Nanobody substitutions on a helical face of ribosomal protein L7Ae

The surface that the binder covers is mostly helical, a strip where oily side chains sit among acidic ones, with a loop near the start of the chain at its edge. It belongs to 50S ribosomal protein L7Ae from Candidatus Lokiarchaeota, and the sequence shown may be one domain of it. The binder is a nanobody, a single antibody domain that usually grips through three loops, CDR1 to CDR3. Every structure and every outcome below is computed; nothing here has been measured.

Target, L7Ae: MSYVDYDVPDALKNKVLDFVKNTVKKNGRIKKGMNECTKSIERSKAKLVVIASDISPAEIVMHLPPIAQEKKIPYVFVNTKAELGKAAEIHTPCSALAILEFDKSIEADFKEILKQTSNLRK

Starting nanobody: DVQLVESGGGLVQPGGSLRLSCAASESISKFLLMAWYRQGPGEQRELVAVISRLGFARYADSVKGRFTISRDNAKNMVYLLMSNLRPEDTAVYYCNRINSGPWGQGTQVTVSS

In silico complex, binder last:
């Protein structure tokens, strides 16, 4: 897909999906969908942006990487909008989401995700 | 509403190049994203390229490697440098902010042998 600008190992994709799930489970704050994700980036509220790799047309999410880069907000890709929706505990596909707040108990997992994405996204 | 005036279109042969310009009626430095769109005959308008305020750009697959978007915030200009043009690139080209209207009149690009 044209908007997927780096390869994410499967192990990291699984960590990201687990982090999304645990954020919801521990009463964190996630904004779901392209419009809310965009607003969260523009307002510098997002700590991590998660984007599905199977979005068609690509134009729906094509703008997310450049605005995240500008705001110095990390972004990462997972395989499908179906699995991202499931991780976010919704029964509909989710093209993109932003993680805004999460419980301190999972901060180490967040930092590991940032470390691995930083190494891939140089 | 910001007014946008596209220019620089024309008739070119396959493999040719054109540089499109977009003049904005107000400062574009406040807009996080500027974009070029195109609409071919009988087609829906499609996003071609986007660029952030600081210059981070992304392209549709159909134009990647051939087109370059740029912006000059000081001059309130957005540009699209098109190279290695193909008949499929024939369209009216528009600049705008993402998810915004109104649209300008656009500039026609025709690629024909």
């Amino acid at each position: 897909m044209s908007y997927v600008d780096y390869d994410v190992p499967d192990a990291l994709k699984n960590k990201v999906l687990d982090f999304v799930k645990n954020t919801v489970k521990k009463n964190g704050r996630i904004k779901k969908g392209m419009n809310e994700c965009t607003k969260s980036i523009e307002r510098s509220k997002a700590k991590l942006v998660v984007i599905a790799s199977d979005i068609s047309p690509a134009e729906i999410v094509m703008h997310l990487p450049p605005i995240a880069q500008e705001k110095k907000i990390p972004y990462v890709f997972v395989n499908t909008k179906a699995e991202l929706g499931k991780a976010a505990e919704i029964h509909t596909p989710c093209s993109a989401l932003a993680i805004l707040e999460f419980d301190k108990s999972i901060e180490a997992d967040f930092k590991e995700i940032l470390k691995q994405t930083s190494n891939l996204r140089k | 509403d910001v007014q946008l005036v596209e220019s620089g279109g024309g008739l070119v042969q396959p493999g040719g190049s054109l540089r499109l310009s977009c003049a904005a009626s107000e400062s574009i430095s406040k807009f996080l994203l500027m974009a070029w769109y195109r609409q071919g005959p009988g087609e829906q308008r499609e996003l071609v390229a986007v660029i952030s305020r600081l210059g981070f750009a992304r392209y549709a697959d159909s134009v990647k490697g051939r087109f370059t978007i740029s912006r000059d915030n000081a001059k309130n200009m957005v540009y699209l440098l098109m190279s290695n043009l193909r008949p499929e690139d024939t369209a009216v080209y528009y600049c705008n902010r993402i998810n915004s209207g109104p649209w300008g009149q656009g500039t026609q690009v025709t690629v024909s042998s």

Numbering simply runs along each chain, so it differs from standard antibody schemes. On the target, M62, P66 and I67 give the strip its oily character, H63 sits among them, and E42, E59 and E70 supply negative charge. S2 lies in the loop at the edge. In the starting design, the binder's CDR1 residues L32 and L33 rest against I67, while its CDR2 residues S52, R53, L54 and F56 gather around E70. Each step below changes the running best, which at first is this starting design.

1. What happens if three CDR2 residues change together, L54H + F56Y + Y59M? The trio scores above the running best and is carried forward. L54 already touches E70 and hydrogen-bonds to it through its backbone; H54 keeps both contacts and adds a hydrogen bond to E70. Y56 holds the same neighbors as F56, namely P66, Q69 and E70, and residue 59 only grazes S2 and M62 either way. R53 loses its backbone hydrogen bond to E70. A polar histidine probably suits acidic E70 better than leucine does, but the three substitutions are not separated.

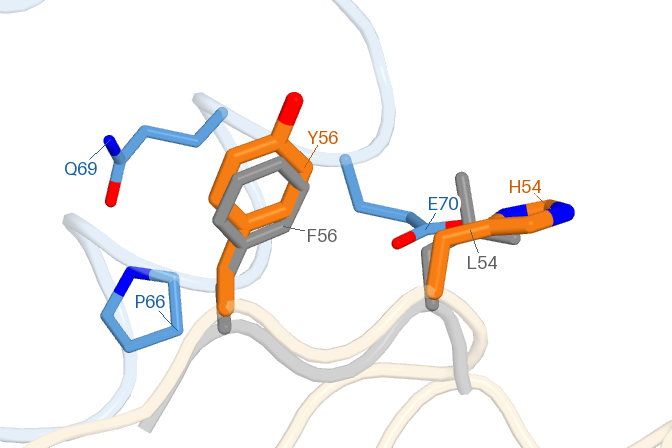
L54H and F56Y on the binder, with target residues P66, Q69 and E70; the old side chains are gray, the new ones orange and the target's residues blue. Each close-up shows one of several predicted models, with close polar atoms joined by dashes; some don't hold up in repeat predictions, and the text doesn't count them.

2. Can the loops take L32M in CDR1 along with V50I and R53N in CDR2? This combination scores far below the running best, which stays as it is. Before the change, L32 lies against E42, I67, E70 and K71, V50 touches M62 and H63, and R53 just brushes E70. The model settles on no reliable placement for the variant, so there are no new contacts to compare, and the drop cannot be pinned on any one of the three.

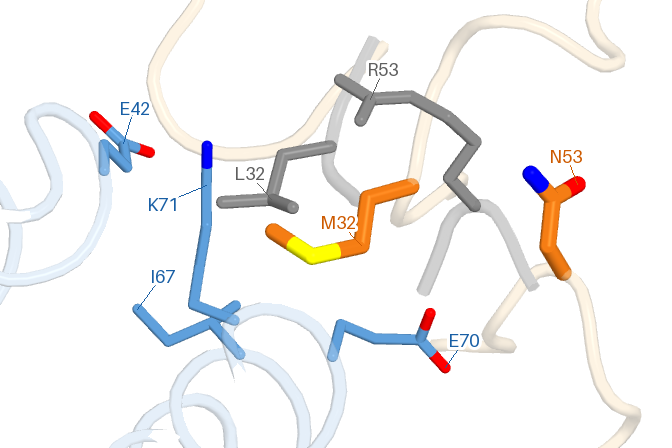
L32M and R53N on the binder, with target residues E42, I67, E70 and K71.

3. Does the small CDR2 serine matter, or will S52A do as well? The variant scores far below the running best and is dropped. S52 touches E70 and hydrogen-bonds to it. Alanine is similar in size but has no hydroxyl, so that bond cannot form, which may be much of the cost. The variant's pose is too uncertain to show what else shifts.

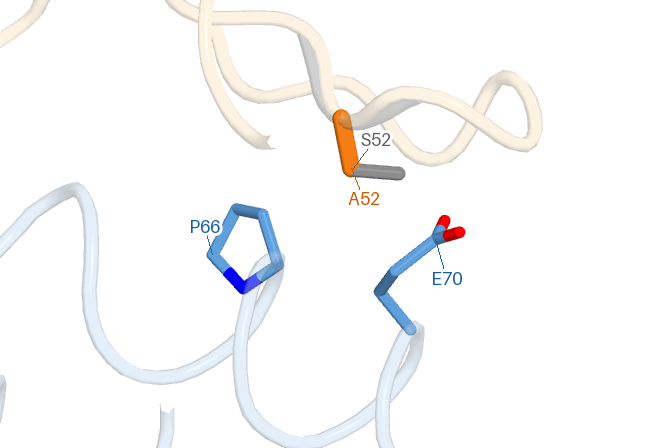
S52A laid onto the earlier design's pose, with target residues P66 and E70.

4. What if R58, a long charged residue near the end of CDR2, is cut back by R58A? The result scores above the running best and becomes the new one. That is surprising on contacts alone: R58 forms a salt bridge with D5, hydrogen bonds to Q69 and Y75, and rests against P66. A58 gives up the polar links and touches only M62 and P66. Perhaps a small apolar side chain simply suits these two apolar neighbors, though the contacts do not prove it.

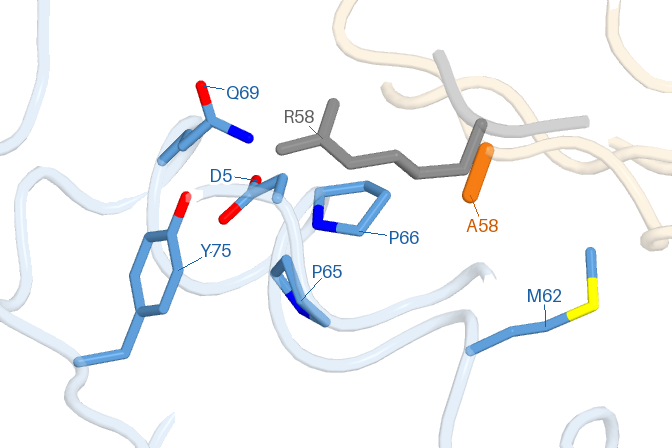
R58A on the binder, with target residues D5, M62, P65, P66, Q69 and Y75.

5. With A58 now in place, how does S52A fare? It scores far below this running best too, and S52 stays. This time the pose can be read. A52 still touches E70 and also reaches P66, but the hydrogen bond to E70 is gone. Around it, V50 gains P66, while Y56 loses its contact with E70 and A58 loses M62. The missing hydrogen bond is again the likeliest reason, since alanine keeps a contact with E70 and still falls short.

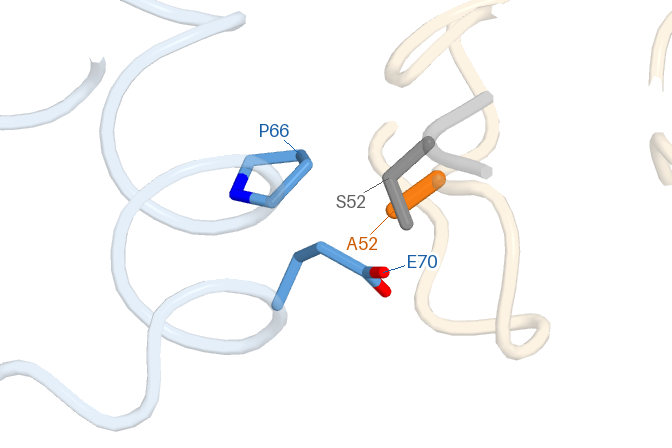
S52A on the binder carrying A58, with target residues P66 and E70.

6. If a polar group is useful at position 52, would the larger amide of S52N serve? It lands far below the running best, so serine remains. N52 does form a hydrogen bond, but to the backbone of P66 instead of to E70, and it touches both residues. L33 gains P66 and Y56 gains a hydrogen bond to D5. Against that, H54 loses its backbone hydrogen bond to E70 and its close contact there, and Y56 also leaves E70. Being polar is apparently not enough; what seems to count is the bond to E70.

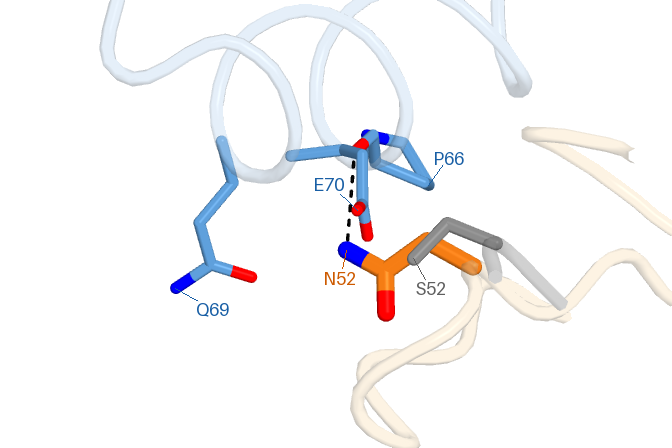
S52N on the binder, with target residues P66, Q69 and E70.

7. Turning to CDR1, could an aromatic ring replace leucine through L32Y? The answer is a score far below the running best, and L32 is kept. Leucine rests against I67, E70 and K71, whereas Y32 touches only K71. Losing the apolar match with I67 probably hurts, as the bulkier, more polar tyrosine does not recover it.

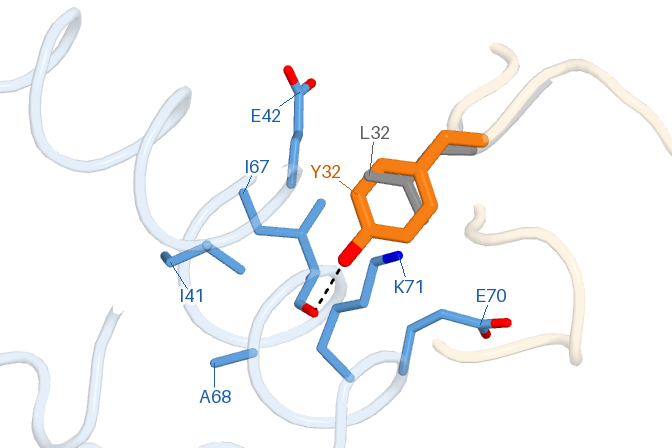
L32Y on the binder, with target residues I41, E42, I67, A68, E70 and K71.

8. Is there anything to gain in CDR2 from A57S, which adds one hydroxyl? It scores level with the running best, so nothing changes. Both A57 and S57 merely skim P66 and no other contact moves. A side chain with so little to do at the interface can plausibly be swapped without much effect.

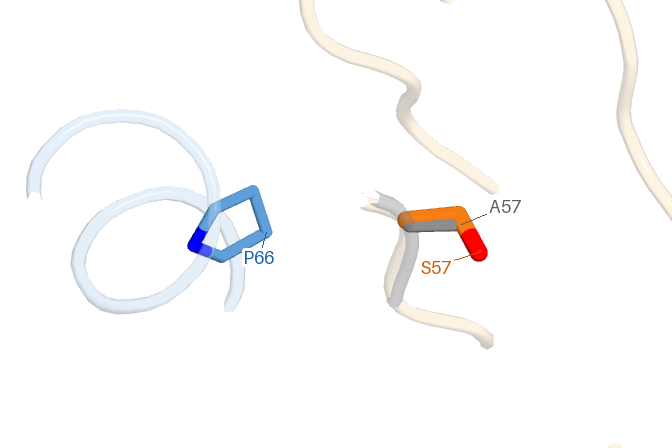
A57S on the binder, with target residue P66.

9. How does a polar side chain of moderate size do in CDR1, with L32Q? It scores below the running best, and leucine stays. Q32 remains near I67, E70 and K71 but only lightly, where L32 makes firm contact with all three. R53 also loses its salt bridge with E70. An amide is likely a poor substitute for an oily side chain beside I67.

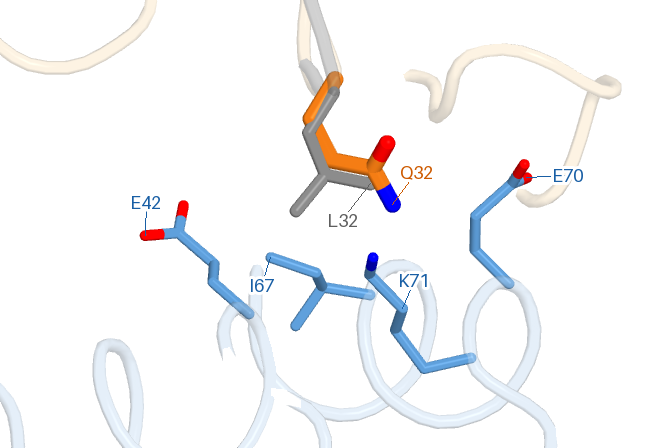
L32Q on the binder, with target residues E42, I67, E70 and K71.

10. Does CDR2 need a ring at position 56, or is the smaller Y56V enough? The valine version is below the running best in score and is set aside. V56 still touches P66 and Q69, but it no longer reaches E70 as Y56 does, and the salt bridge from R53 to E70 disappears as well. The smaller side chain probably covers too little of the helix.

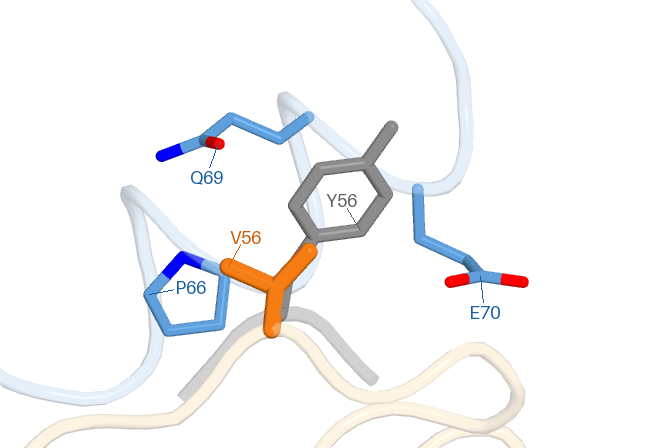
Y56V on the binder, with target residues P66, Q69 and E70.

11. CDR3 has been untouched so far; what does I98F do there? It scores above the running best and replaces it. I98 has no lasting contact with the target, while F98 rests against H63. The gain has a price: L33 lets go of H63, and D61 loses a hydrogen bond to the backbone of S2. A larger, aromatic side chain next to histidine is a reasonable explanation for the improvement.

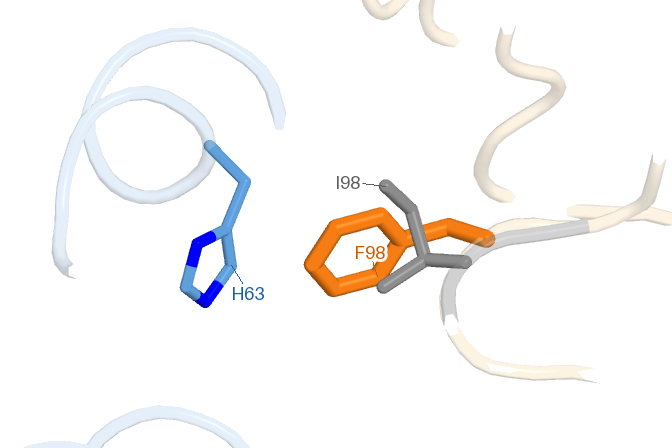
I98F on the binder, with target residue H63.

12. What follows from L32I + M59Y + F98I, in which the last two restore residues of the starting design? The set scores far below the running best and is rejected. I32 holds I67 and E70 and trades K71 for E42. Y59 only skims S2 and M62, just as M59 does. I98 gives up H63, which L33 takes back, and D61 regains its bond to the backbone of S2. Losing the phenylalanine probably contributes, but the contacts do not account for so large a drop, and the three substitutions cannot be told apart.

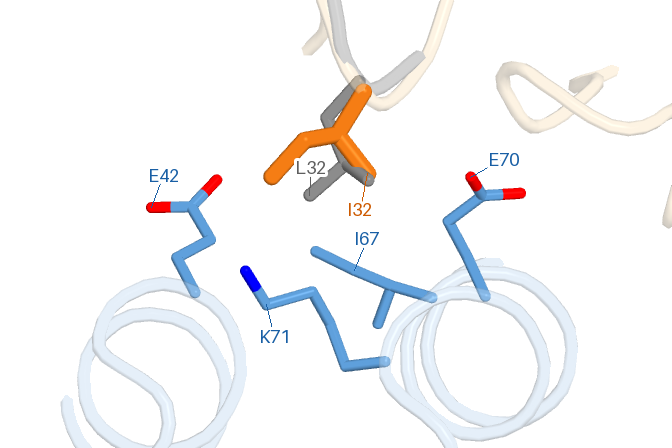
L32I on the binder, with target residues E42, I67, E70 and K71.

13. Will one positive charge stand in for another in CDR2, as R53K proposes? The two designs score about the same, and the running best keeps arginine. K53 retains the backbone hydrogen bond to E70 and rests against that residue, though the salt bridge made by R53 is not seen. Both side chains carry positive charge, which likely explains why acidic E70 accepts either.

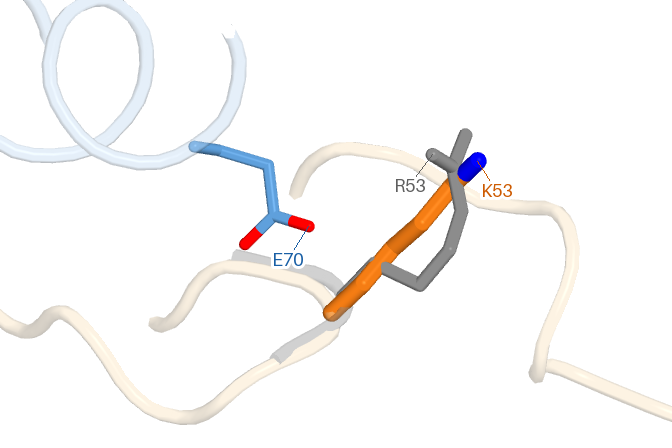
R53K on the binder, with target residue E70.

14. Can V50I and G55S in CDR2 combine with F98N in CDR3? Together they score below the running best and go no further. I50 keeps H63 but loses M62, S55 gives up the faint touch that G55 has on E70, and N98 makes no lasting contact where F98 meets H63. S52 gains P66, L32 loses K71, and D61 now bonds to the backbone of S2. The small polar N98 is a likely contributor, though nothing here isolates it.

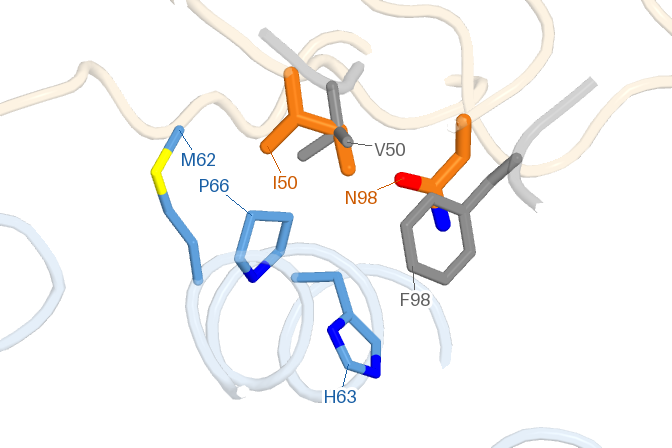
V50I and F98N on the binder, with target residues M62, H63 and P66.

15. Could a large ring work at the serine position, through S52F? This scores far below the running best, and S52 holds its place. No dependable pose emerges for the variant, so its contacts are unknown. What is certain is that phenylalanine cannot supply the side-chain hydrogen bond that S52 makes to E70, and that probably weighs heavily.

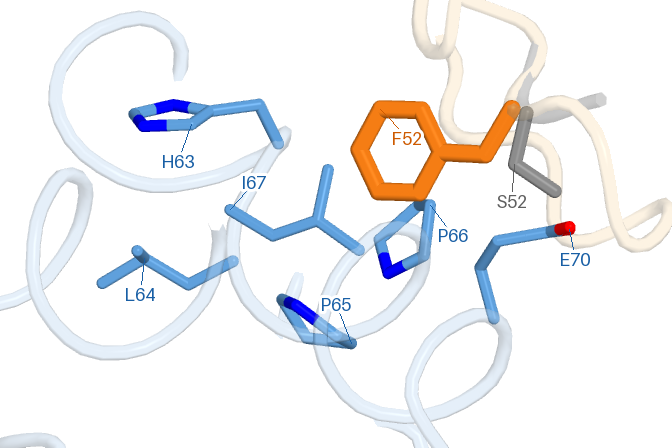
S52F laid onto the earlier design's pose, with target residues H63, L64, P65, P66, I67 and E70.

16. Does position 57 respond to bulk, with A57F? It scores on a par with the running best, which is retained. Despite its size, F57 skims P66 no more firmly than A57 does. The added ring finds no new partner, which fits the flat result.

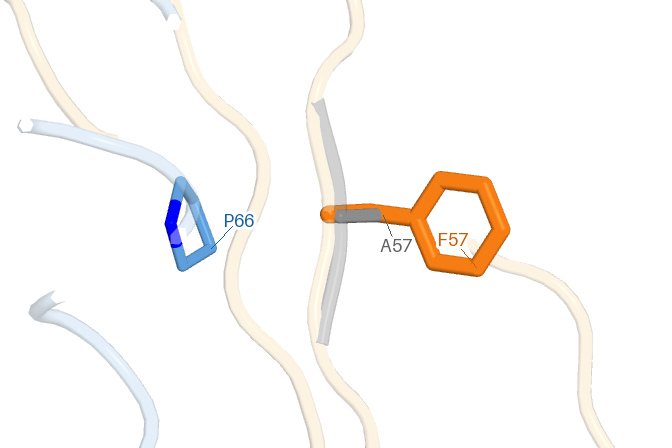
A57F on the binder, with target residue P66.

17. What is the effect of L32G in CDR1 with G55N and Y56L in CDR2? The triple scores far below the running best and is discarded. G32 has no side chain to offer and loses I67, E70 and K71. N55 makes no lasting contact, L56 keeps only Q69 of the three residues that Y56 touches, and S52 no longer rests against E70. Lost coverage on both loops is the probable cause, with the shares unknown.

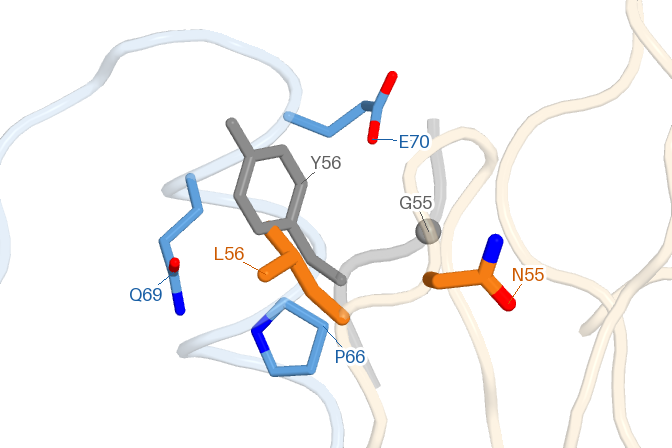
G55N and Y56L on the binder, with target residues P66, Q69 and E70.

The overall best is therefore the design from step 11, which carries L54H, F56Y, Y59M, R58A and I98F and scores far above the starting nanobody.

Final nanobody: DVQLVESGGGLVQPGGSLRLSCAASESISKFLLMAWYRQGPGEQRELVAVISRHGYAAMADSVKGRFTISRDNAKNMVYLLMSNLRPEDTAVYYCNRFNSGPWGQGTQVTVSS

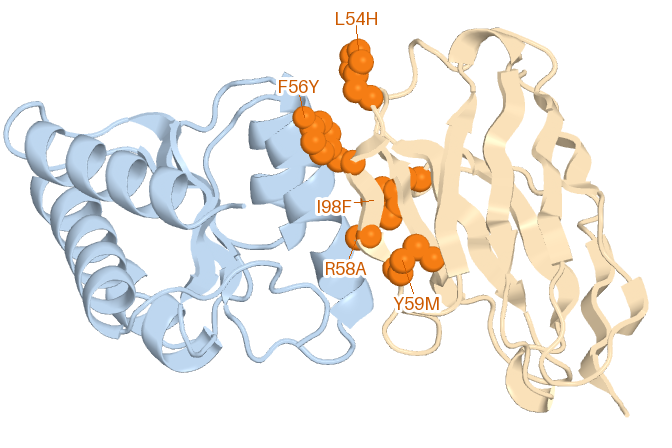
The whole final complex, with the target in pale blue, the binder in pale orange and the side chains that differ from the start as orange spheres.

What does this target want from a binder? The predictions favor a polar cluster around E70 flanked by apolar contacts. Position 52 is the clearest case: serine, small and hydrogen-bonded to E70, outscores alanine, asparagine and phenylalanine, each tried alone. Position 53 accepts arginine or lysine, so a positive charge seems to be what counts. Histidine at 54 fits the same acidic spot, but it arrived with two other substitutions and its own share is unproven.

Beside I67, position 32 favors leucine. Tyrosine and glutamine both fall short alone; methionine, isoleucine and glycine were tried only in losing combinations. Position 56 favors a large aromatic side chain over valine, to span P66, Q69 and E70. Position 58 does better with small, apolar alanine than with arginine, even at the cost of a salt bridge, so more polar contacts do not guarantee a better predicted binder. In CDR3, phenylalanine at 98 beats isoleucine by reaching H63.

Position 57 tolerates change but offers little. Positions 50, 55 and 59 changed only in company, so they remain open questions. Above all, the predictions advise against disturbing S52 or trading away the oily contact of L32.